Side-chain edits in a nanobody modelled against an Actinomycetes NADP oxidoreductase

The surface that the nanobody covered on its target, an NADP oxidoreductase from Actinomycetes, was made of loops and helices from the N-terminal, central and C-terminal parts of the chain. It offered nonpolar side chains, charged groups and accessible backbone. All structures and outcomes here were computed, so statements about binding describe the predicted quality of the interface and were not tested by experiment.

Target sequence: MKVSVIGAGAIGGNIARLLSEAGHDVLIADARGPESVDSAVTAAGAHPVELTAATKERDVVILAIPFGVQPKLKELVETAPESTVVVDTSNYYPTLNGHIPAVVDGQVESLWSQEQLGRPIVKAWNAALAETQRSKGKPAGSADRIAIPVAGDSAEARATVMALVDDTGFDAYDAGLLAQSWRQQPGTPAYCTELGMEDLGRALAAAEKDRAPATRDRLMAHFGSLAAMPSHEETVATNRAAHQ

Starting nanobody sequence: EVQLVESGGGLVQAGGSLRLFCAASGFTVNFDAMAWLRQAPGKRREWVAYIFEGGSTLYADSVRDRFTISRDNAKNTVSLQMNSLKPEDTAIYFCAAAYDANHYEDLFRENTFHWGQGTQVTVSS

Co-folded model of the target and the binder:
């Protein structure tokens, strides 16, 4: 598949590397220019390009950029073919992204993203930590494979992105429509908890939209109070404990 | 290539003050987050303060109200004003910067950041 990744940080670099290893035609672009792309990503087969070349003749464009930056990408995303599936991997945190009134007032993060970008999007990979995505993938059919929720309004676009999620080493959970994607946002039971297919389905069903921002903010305060950097396992355990 | 260079460390008596500086060199785009971390002898590296592109700040409880982080986004620099220093503040202090921070939890993991080499702060009793 012809895939572009925009954003060459930990998330975008991992996705670009993994999809290149799976045999996809992968471009990667970052505002810092092609030279900023980690050599491990290019060694896997991803081609660094200028941002302006990243949307041309692509089947899928994956946005691995901060949530609050998305409005600045509207013009770039408009240059992609109408048939191109656009994926949003981002999360909203007031500390990271500042105050975004509509989202603070309860707008679903992916619906806000869709409005800012001016086209349909699929939400995927947002609910797996960078280290989960880097090192915890397993071959298809493996026991205890971690599942990732995929939400979007087009069943065909969801199926396309679910196939890419599988290629990155994770089971793809069909999480339904974008209006329901708040179930995978920060502060929900599904968010960054490394669950298998059955447990992920229960976690999505157990989400409480009205409580999620408060749980998110409590988790942010908790991590901000730690003197020592937690291990990956401690981080996942903390996220899980918030919903017990 | 981005390099982070710390300066301003040294020896100071308890109750004193120091100001640390960190400058990015090379081609620059604004970082999403810049931070100070520290590592005391025999201890794990711990975060001290973060500052985000929008100006929001976070402080470790042990330094709250004594330390102030600030940044100059145009220069990609960050500083740490350290007041009322205690012997417990003795550590190597590291400047760090992150692009494309997506998960709040990842701000507390080392593989998300570009790192400086550190500057020694020693607080004598």
């Amino acid at each position: 598949m012809k895939v572009s990744v925009i954003g060459a940080g930990a998330i975008g670099g991992n996705i670009a590397r993994l999809l290149s290893e799976a045999g996809h035609d992968v471009l990667i672009a970052d505002a810092r220019g092609p030279e900023s792309v980690d050599s491990a990503v290019t060694a896997a087969g991803a081609h660094p390009v200028e941002l302006t070349a990243a949307t041309k003749e692509r089947d899928v464009v994956i946005l691995a950029i901060p949530f609050g930056v998305q409005p600045k990408l509207k013009e770039l995303v408009e240059t992609a073919p109408e048939s191109t599936v656009v994926v949003d991997t981002s999360n909203y945190y007031p500390t990271l992204n500042g105050h975004i009134p509509a989202v603070v007032d309860g707008q679903v993060e992916s619906l806000w993203s869709q409005e800012q970008l001016g086209r349909p999007i699929v939400k995927a990979w947002n609910a797996a930590l960078a280290e989960t995505q880097r090192s915890k993938g397993k071959p298809a059919g493996s026991a205890d494979r971690i599942a990732i929720p995929v939400a979007g309004d087009s069943a065909e676009a969801r199926a396309t992105v679910m196939a890419l999620v599988d290629d990155t080493g994770f089971d793809a959970y069909d999480a339904g429509l974008l209006a329901q994607s708040w179930r995978q946002q920060p502060g929900t039971p599904a968010y960054c908890t490394e669950l298998g297919m059955e447990d992920l389905g229960r976690a999505l069903a157990a989400a409480e939209k009205d409580r999620a921002p408060a749980t998110r903010d409590r988790l942010m305060a908790h991590f901000g109070s730690l003197a020592a950097m937690p291990s990956h396992e401690e981080t996942v355990a903390t996220n899980r404990a918030a919903h017990q | 290539e981005v390099q982070l260079v710390e300066s301003g460390g040294g020896l100071v008596q308890a109750g004193g003050s120091l100001r640390l500086f960190c400058a990015a060199s090379g081609f620059t785009v604004n970082f999403d987050a810049m931070a100070w971390l520290r590592q005391a002898p025999g201890k794990r590296r711990e975060w001290v303060a973060y500052i985000f592109e929008g100006g929001s700040t976070l402080y470790a409880d042990s330094v709250r109200d004594r330390f102030t982080i600030s940044r100059d986004n145009a220069k990609n620099t960050v500083s740490l004003q350290m007041n009322s220093l205690k012997p417990e503040d003795t550590a190597i202090y590291f400047c760090a910067a992150a692009y494309d921070a997506n998960h709040y939890e990842d701000l507390f993991r080392e593989n998300t950041f570009h790192w400086g080499q550190g500057t020694q702060v020693t607080v004598s009793s």

Residues were numbered sequentially along each chain, without an antibody numbering scheme. Each step was made on the current lead, the best design up to that point, and compared with it.

In step 1, N102L in CDR3 improved predicted binding. The binder's Asn102 had formed a hydrogen bond from its backbone to target Asn91. Leucine kept that bond and also settled against target Ile11, Ala64, Ile65, Pro66 and Ser90. Filling this largely nonpolar pocket probably outweighed the loss of binder Tyr104's hydrogen bond to the target Met220 backbone and of binder Phe108's contact with target Pro230. The variant became the current lead.

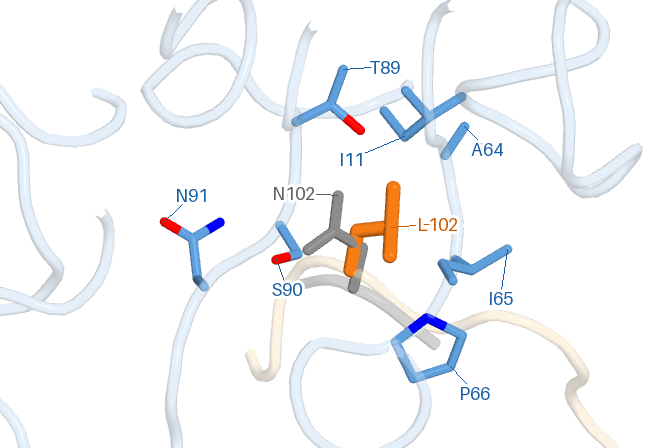
N102L is shown with the old side chain in gray, the new one in orange, and target residues including Ile11, Ala64, Ile65, Pro66 and Asn91 in blue. In every panel, a dashed line is a polar contact in that particular model; the text counts only contacts that most of the models share.

Step 2, D32E in CDR1, left predicted binding unchanged. Binder Asp32 had only grazed target Pro66 and Leu96, whereas the longer glutamate rested on Pro66, and binder Phe27 now met target Arg32. The added contact brought no evident benefit, and the edit was set aside.

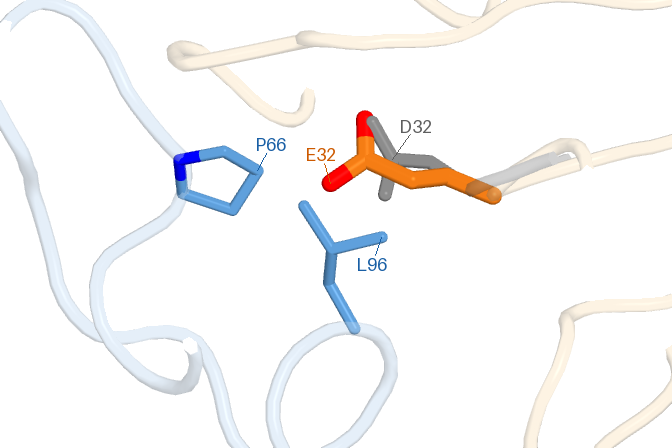
D32E is shown beside target Pro66 and Leu96.

With D32N in step 3, the design came out level with the current lead. Asparagine touched target Pro66 and Leu96 as lightly as aspartate had. Elsewhere, binder Asp106 gained contact with target Leu129, while binder Phe108 left target Phe223 and Gly224, among other shifts. The charge at position 32 seemed to matter little in this setting, and aspartate stayed.

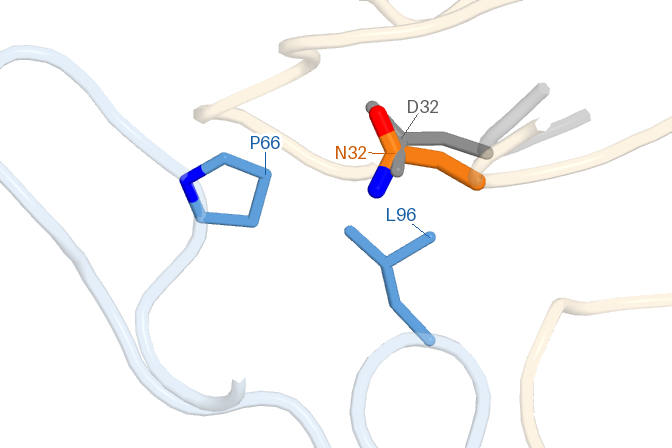
D32N is shown beside target Pro66 and Leu96.

Step 4 made the CDR3 edit Y104F, and the modelled interaction was about as strong as before. Phenylalanine lay against target Tyr93, Thr95, Leu96 and Met220, just as tyrosine had, and its backbone formed a hydrogen bond to Tyr93. The hydroxyl therefore appeared dispensable on this mostly hydrophobic patch. The current lead was retained.

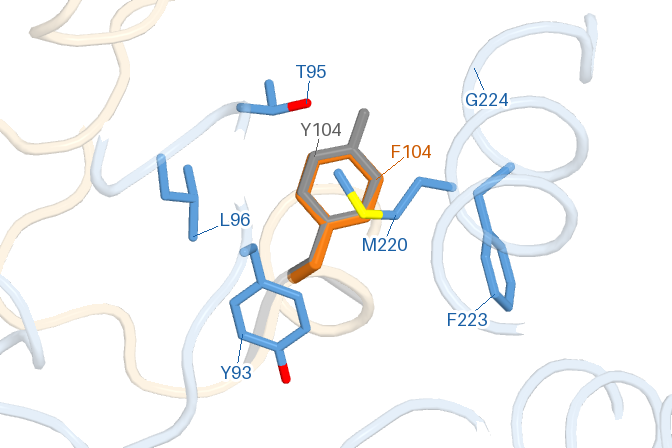
Y104F is shown among target Tyr93, Thr95, Leu96, Met220 and Phe223.

In step 5, F52Q+Y104M+F108Y came out far behind in the prediction. In CDR2, Gln52 preserved the phenylalanine's contacts with target Thr95 and Leu96 and added hydrogen bonds to the backbone there and at Asn97. In CDR3, Met104 lost target Thr95, while Tyr108 kept target Phe223 and Gly224 and reached Pro230. Framework Trp47 lost its hydrogen bond to the target Leu226 backbone. Replacing the rigid ring at 104 with a flexible chain may have contributed, but the contacts did not explain so large a drop, and no edit was isolated. None was kept.

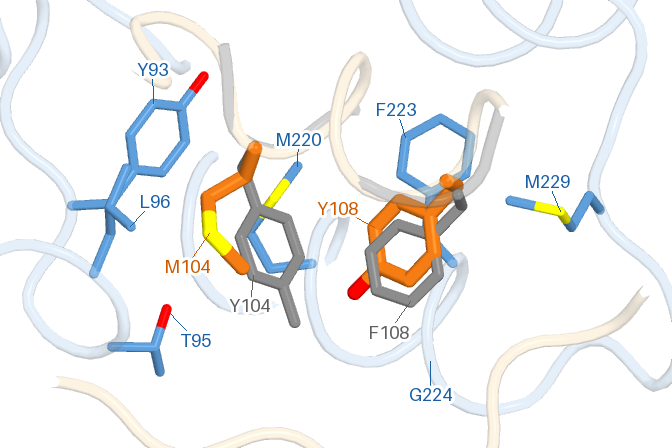
Y104M+F108Y is shown with target Tyr93, Thr95, Leu96, Met220, Phe223 and Gly224.

The step 6 variant, D100S+H103Y+Y104P, was predicted to bind worse. Within CDR3, Ser100 gave up the aspartate's salt bridge to target Arg32 and lay against target Gly9. Tyr103 bonded to the target backbone at Thr89 and Trp125, where histidine had used Asn126 and Ala128, and it lost target Tyr191. Pro104 no longer reached target Thr95. Hydrogen bonds from binder Trp47, Leu102 and Glu105 also disappeared. A larger ring next to a restrictive proline may have distorted the loop, although the effects could not be separated. The set was discarded.

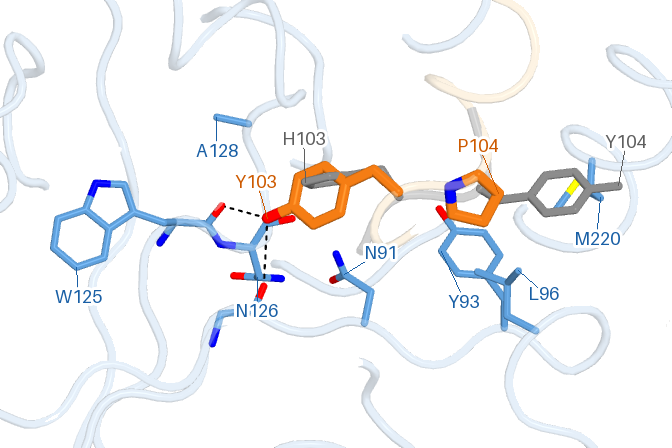
H103Y+Y104P is shown with target Thr89, Tyr93, Trp125, Asn126, Ala128 and Met220.

With Y104D in step 7, the modelled interface deteriorated sharply. The tyrosine had covered target Tyr93, Thr95, Leu96 and Met220, but the aspartate variant could not be placed reliably on the target, so its contacts were unknown. A short, charged side chain would plausibly cover this patch poorly and be costly to strip of water. The edit was rejected.

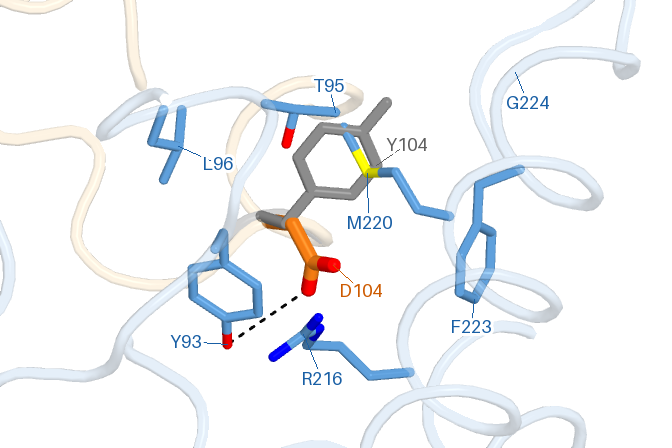
Y104D is shown with target Tyr93, Thr95, Leu96, Arg216 and Met220.

Step 8, F52E, reduced predicted binding. The CDR2 phenylalanine had rested on target Thr95 and Leu96, whereas glutamate only brushed Thr95. Lost packing, a charge beside a nonpolar surface, or both could have been responsible. Phe52 remained in the current lead.

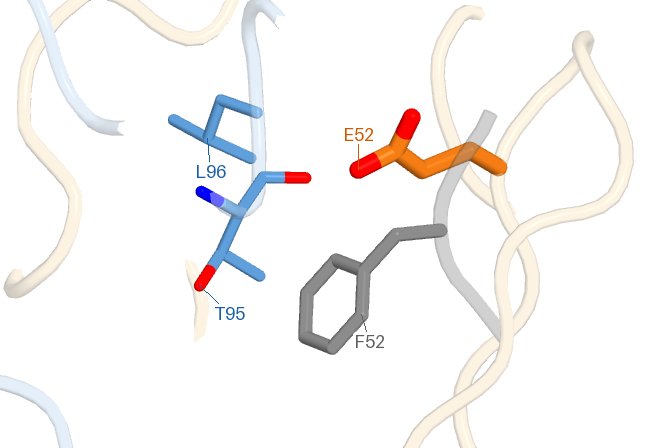
F52E is shown next to target Thr95 and Leu96.

In step 9, F52N+A101L+D106A made no appreciable difference to predicted binding. Binder Asn52 only skimmed target Thr95 and Leu96. In CDR3, Leu101 stayed as marginal as alanine had been, and Ala106 lost the aspartate's faint contact with target Leu129 and Ala130. Binder Tyr50 now met target Leu96, and binder Asp61 and Phe108 also gained contacts, which may have compensated. The ring at 52 was thus replaceable in this combination, suggesting that charge had been part of glutamate's problem. These edits were not carried forward.

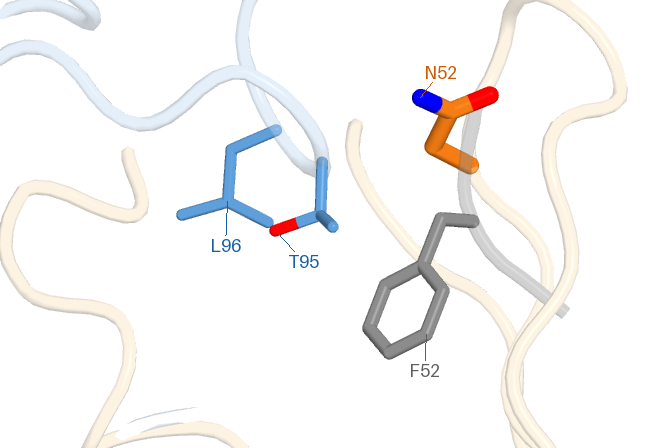
F52N is shown next to target Thr95 and Leu96.

Step 10 combined D100A+L102I+R109H in CDR3 and came out even in the prediction. Ala100 lost the salt bridge to target Arg32, but also removed a negative charge from beside target Asp30. Ile102 left the pocket that leucine had filled and only grazed target Tyr93. His109 lay against target Glu131 and His232, without the arginine's hydrogen bonds to target Pro230 and His232. Relief of repulsion and new contacts from binder Glu46, His103 and Tyr104 may have balanced these losses. The current lead stood.

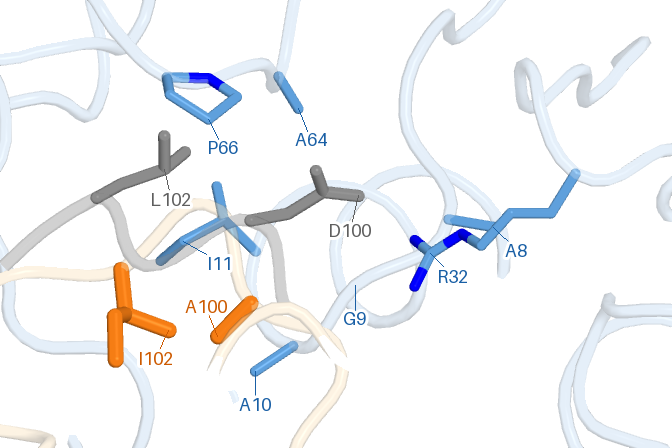
D100A+L102I is shown with target Gly9, Ile11, Arg32, Ala64 and Pro66.

In step 11, S56N+Y104F+T112I made the modelled interaction stronger. In CDR2, Ser56 had scarcely reached target Thr95, and the longer asparagine formed a hydrogen bond to its backbone. Binder Phe104 held target Tyr93 and Met220 but had less contact with Thr95 and Leu96. In CDR3, Ile112 lightly touched target Ala10, where threonine had made no lasting contact. Because Y104F alone had been neutral, the gain probably involved the other edits or the combination, with the new hydrogen bond a plausible contributor. All three passed into the current lead.

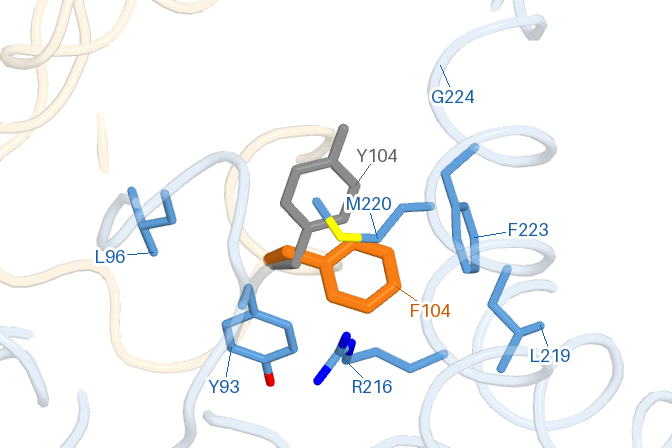
Y104F is shown with target Tyr93, Leu96, Leu219, Met220 and Phe223.

Step 12, D100G, came out ahead in the prediction. Binder Asp100 had paired with target Arg32 while sitting close to the like charge of target Asp30. Glycine made only glancing contacts, but its neighbours rearranged. Binder Ala101 moved against target Ile11 and formed a backbone-to-backbone hydrogen bond with target Ala64, while binder Leu102 withdrew from target Ile11, Ala64 and Ile65. Binder Glu53 also gained a salt bridge to target Lys72. Removing the repulsion and freeing the backbone probably let the loop seat more favorably. Serine and alanine had been tried here only alongside other edits, so a specific need for glycine was not established. The edit was kept.

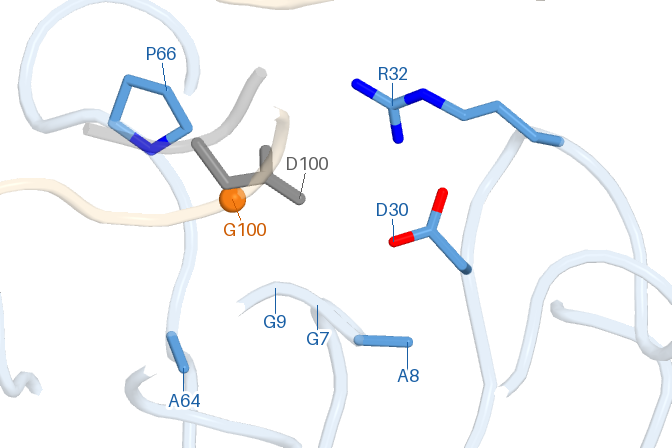
D100G is shown with target Gly9, Asp30, Arg32, Ala64 and Pro66.

After L102H in step 13, the modelled interaction got weaker. Leucine by now only skirted target Tyr93 and Leu96. Histidine entered the pocket of target Ile11, Ala64, Ile65 and Pro66 and bonded to its backbone, but binder Ala101 lost Ile11, binder Asp32 lost Pro66, and the salt bridge from binder Glu53 to target Lys72 broke. Burying a polar ring and disturbing these contacts apparently cost more than the new bonds returned. Leucine was retained.

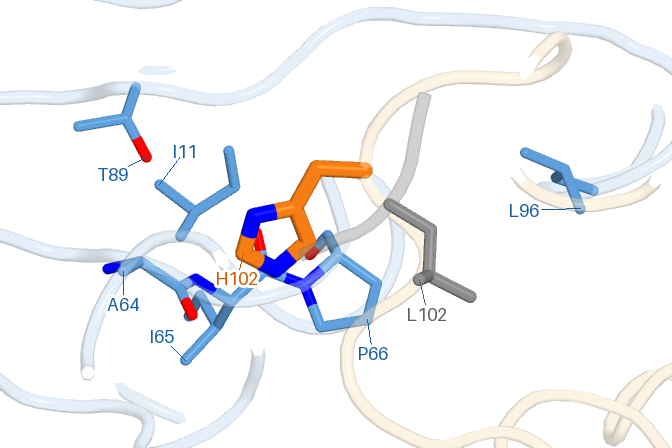
L102H is shown with target Ile11, Ala64, Ile65 and Pro66.

The step 14 variant, F52W+D106L+R109Y, was predicted to bind far worse. In the current lead, Phe52 had rested on target Thr95 and Leu96, Asp106 had lain at the edge of target Leu129 and Ala130, and Arg109 had met target Glu131 and His232. The variant gave no dependable model of the complex. Bulkier rings or the loss of a positive charge near target Glu131 might have mattered, but the cause remained unresolved. The edits were dropped.

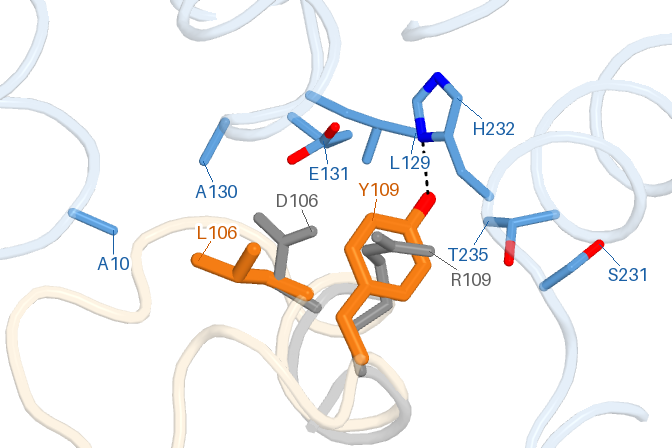
D106L+R109Y is shown with target Leu129, Ala130, Glu131 and His232.

In step 15, A101V left predicted binding essentially unchanged. Alanine had sat against target Ile11, Ala64 and Ile65. Valine lay on target Leu96 instead, and binder Leu102 returned to the pocket. Some contacts elsewhere were lost, including the salt bridge to target Lys72. The exchange suggested that either loop position could supply the pocket's nonpolar occupant. The edit was not adopted.

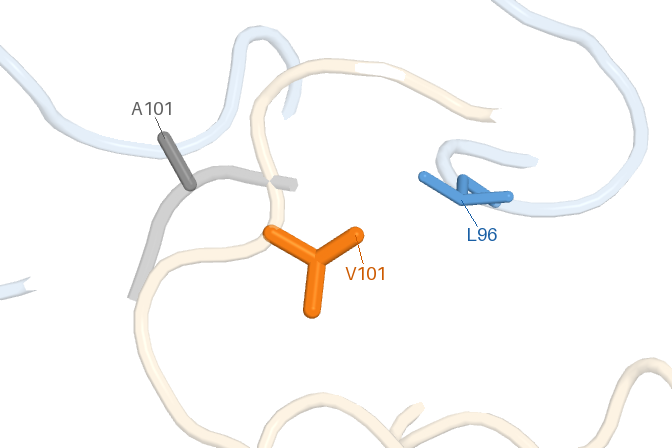
A101V is shown beside target Leu96, with the old binder laid onto the new pose.

The best design overall was that of step 12, which carried S56N+D100G+N102L+Y104F+T112I. It came out far ahead of the starting nanobody in the prediction, although confidence in its modelled interface was only moderate.

Final nanobody sequence: EVQLVESGGGLVQAGGSLRLFCAASGFTVNFDAMAWLRQAPGKRREWVAYIFEGGNTLYADSVRDRFTISRDNAKNTVSLQMNSLKPEDTAIYFCAAAYGALHFEDLFRENIFHWGQGTQVTVSS

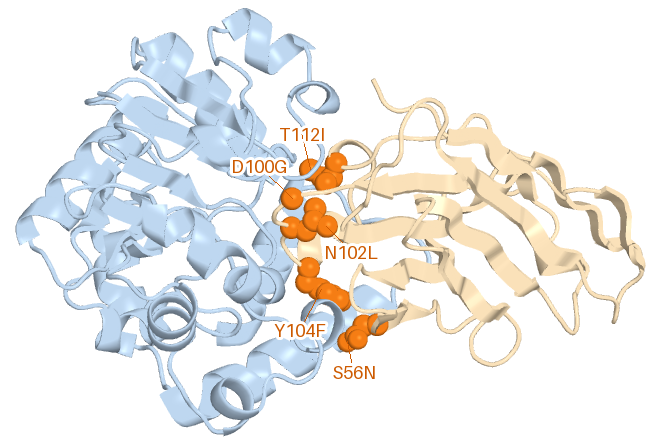
The whole final complex is shown with the target in pale blue, the binder in pale orange, and the side chains that differ from the start as orange spheres.

Taken together, the predictions favored an interface carried mainly by CDR3. They favored an aromatic ring at binder position 104, either phenylalanine or tyrosine, over target Tyr93 and Met220, and an aliphatic side chain from 101 or 102 in the pocket of target Ile11, Ala64 and Ile65. At binder position 100, near target Asp30, glycine was preferred to aspartate despite the lost salt bridge. In the best design, His103 bonded to the target backbone at Asn126 and Ala128, Glu105 bonded to target Tyr191 and Asn239, and Phe108 and framework Trp47 covered the region around target Gly224, although none of these was varied alone. In CDR2, the favored arrangement placed an uncharged residue at 52 and a hydrogen-bonding asparagine at 56 beside target Thr95.

The predictions disfavored acidic side chains at binder positions 52 and especially 104, and histidine at 102. Combinations that removed the aromatic ring at 104, or put large hydrophobic groups at 52, 106 and 109 together, also fell behind. Additional hydrogen bonds alone did not ensure better predicted binding, particularly when they came at the expense of neighbouring contacts.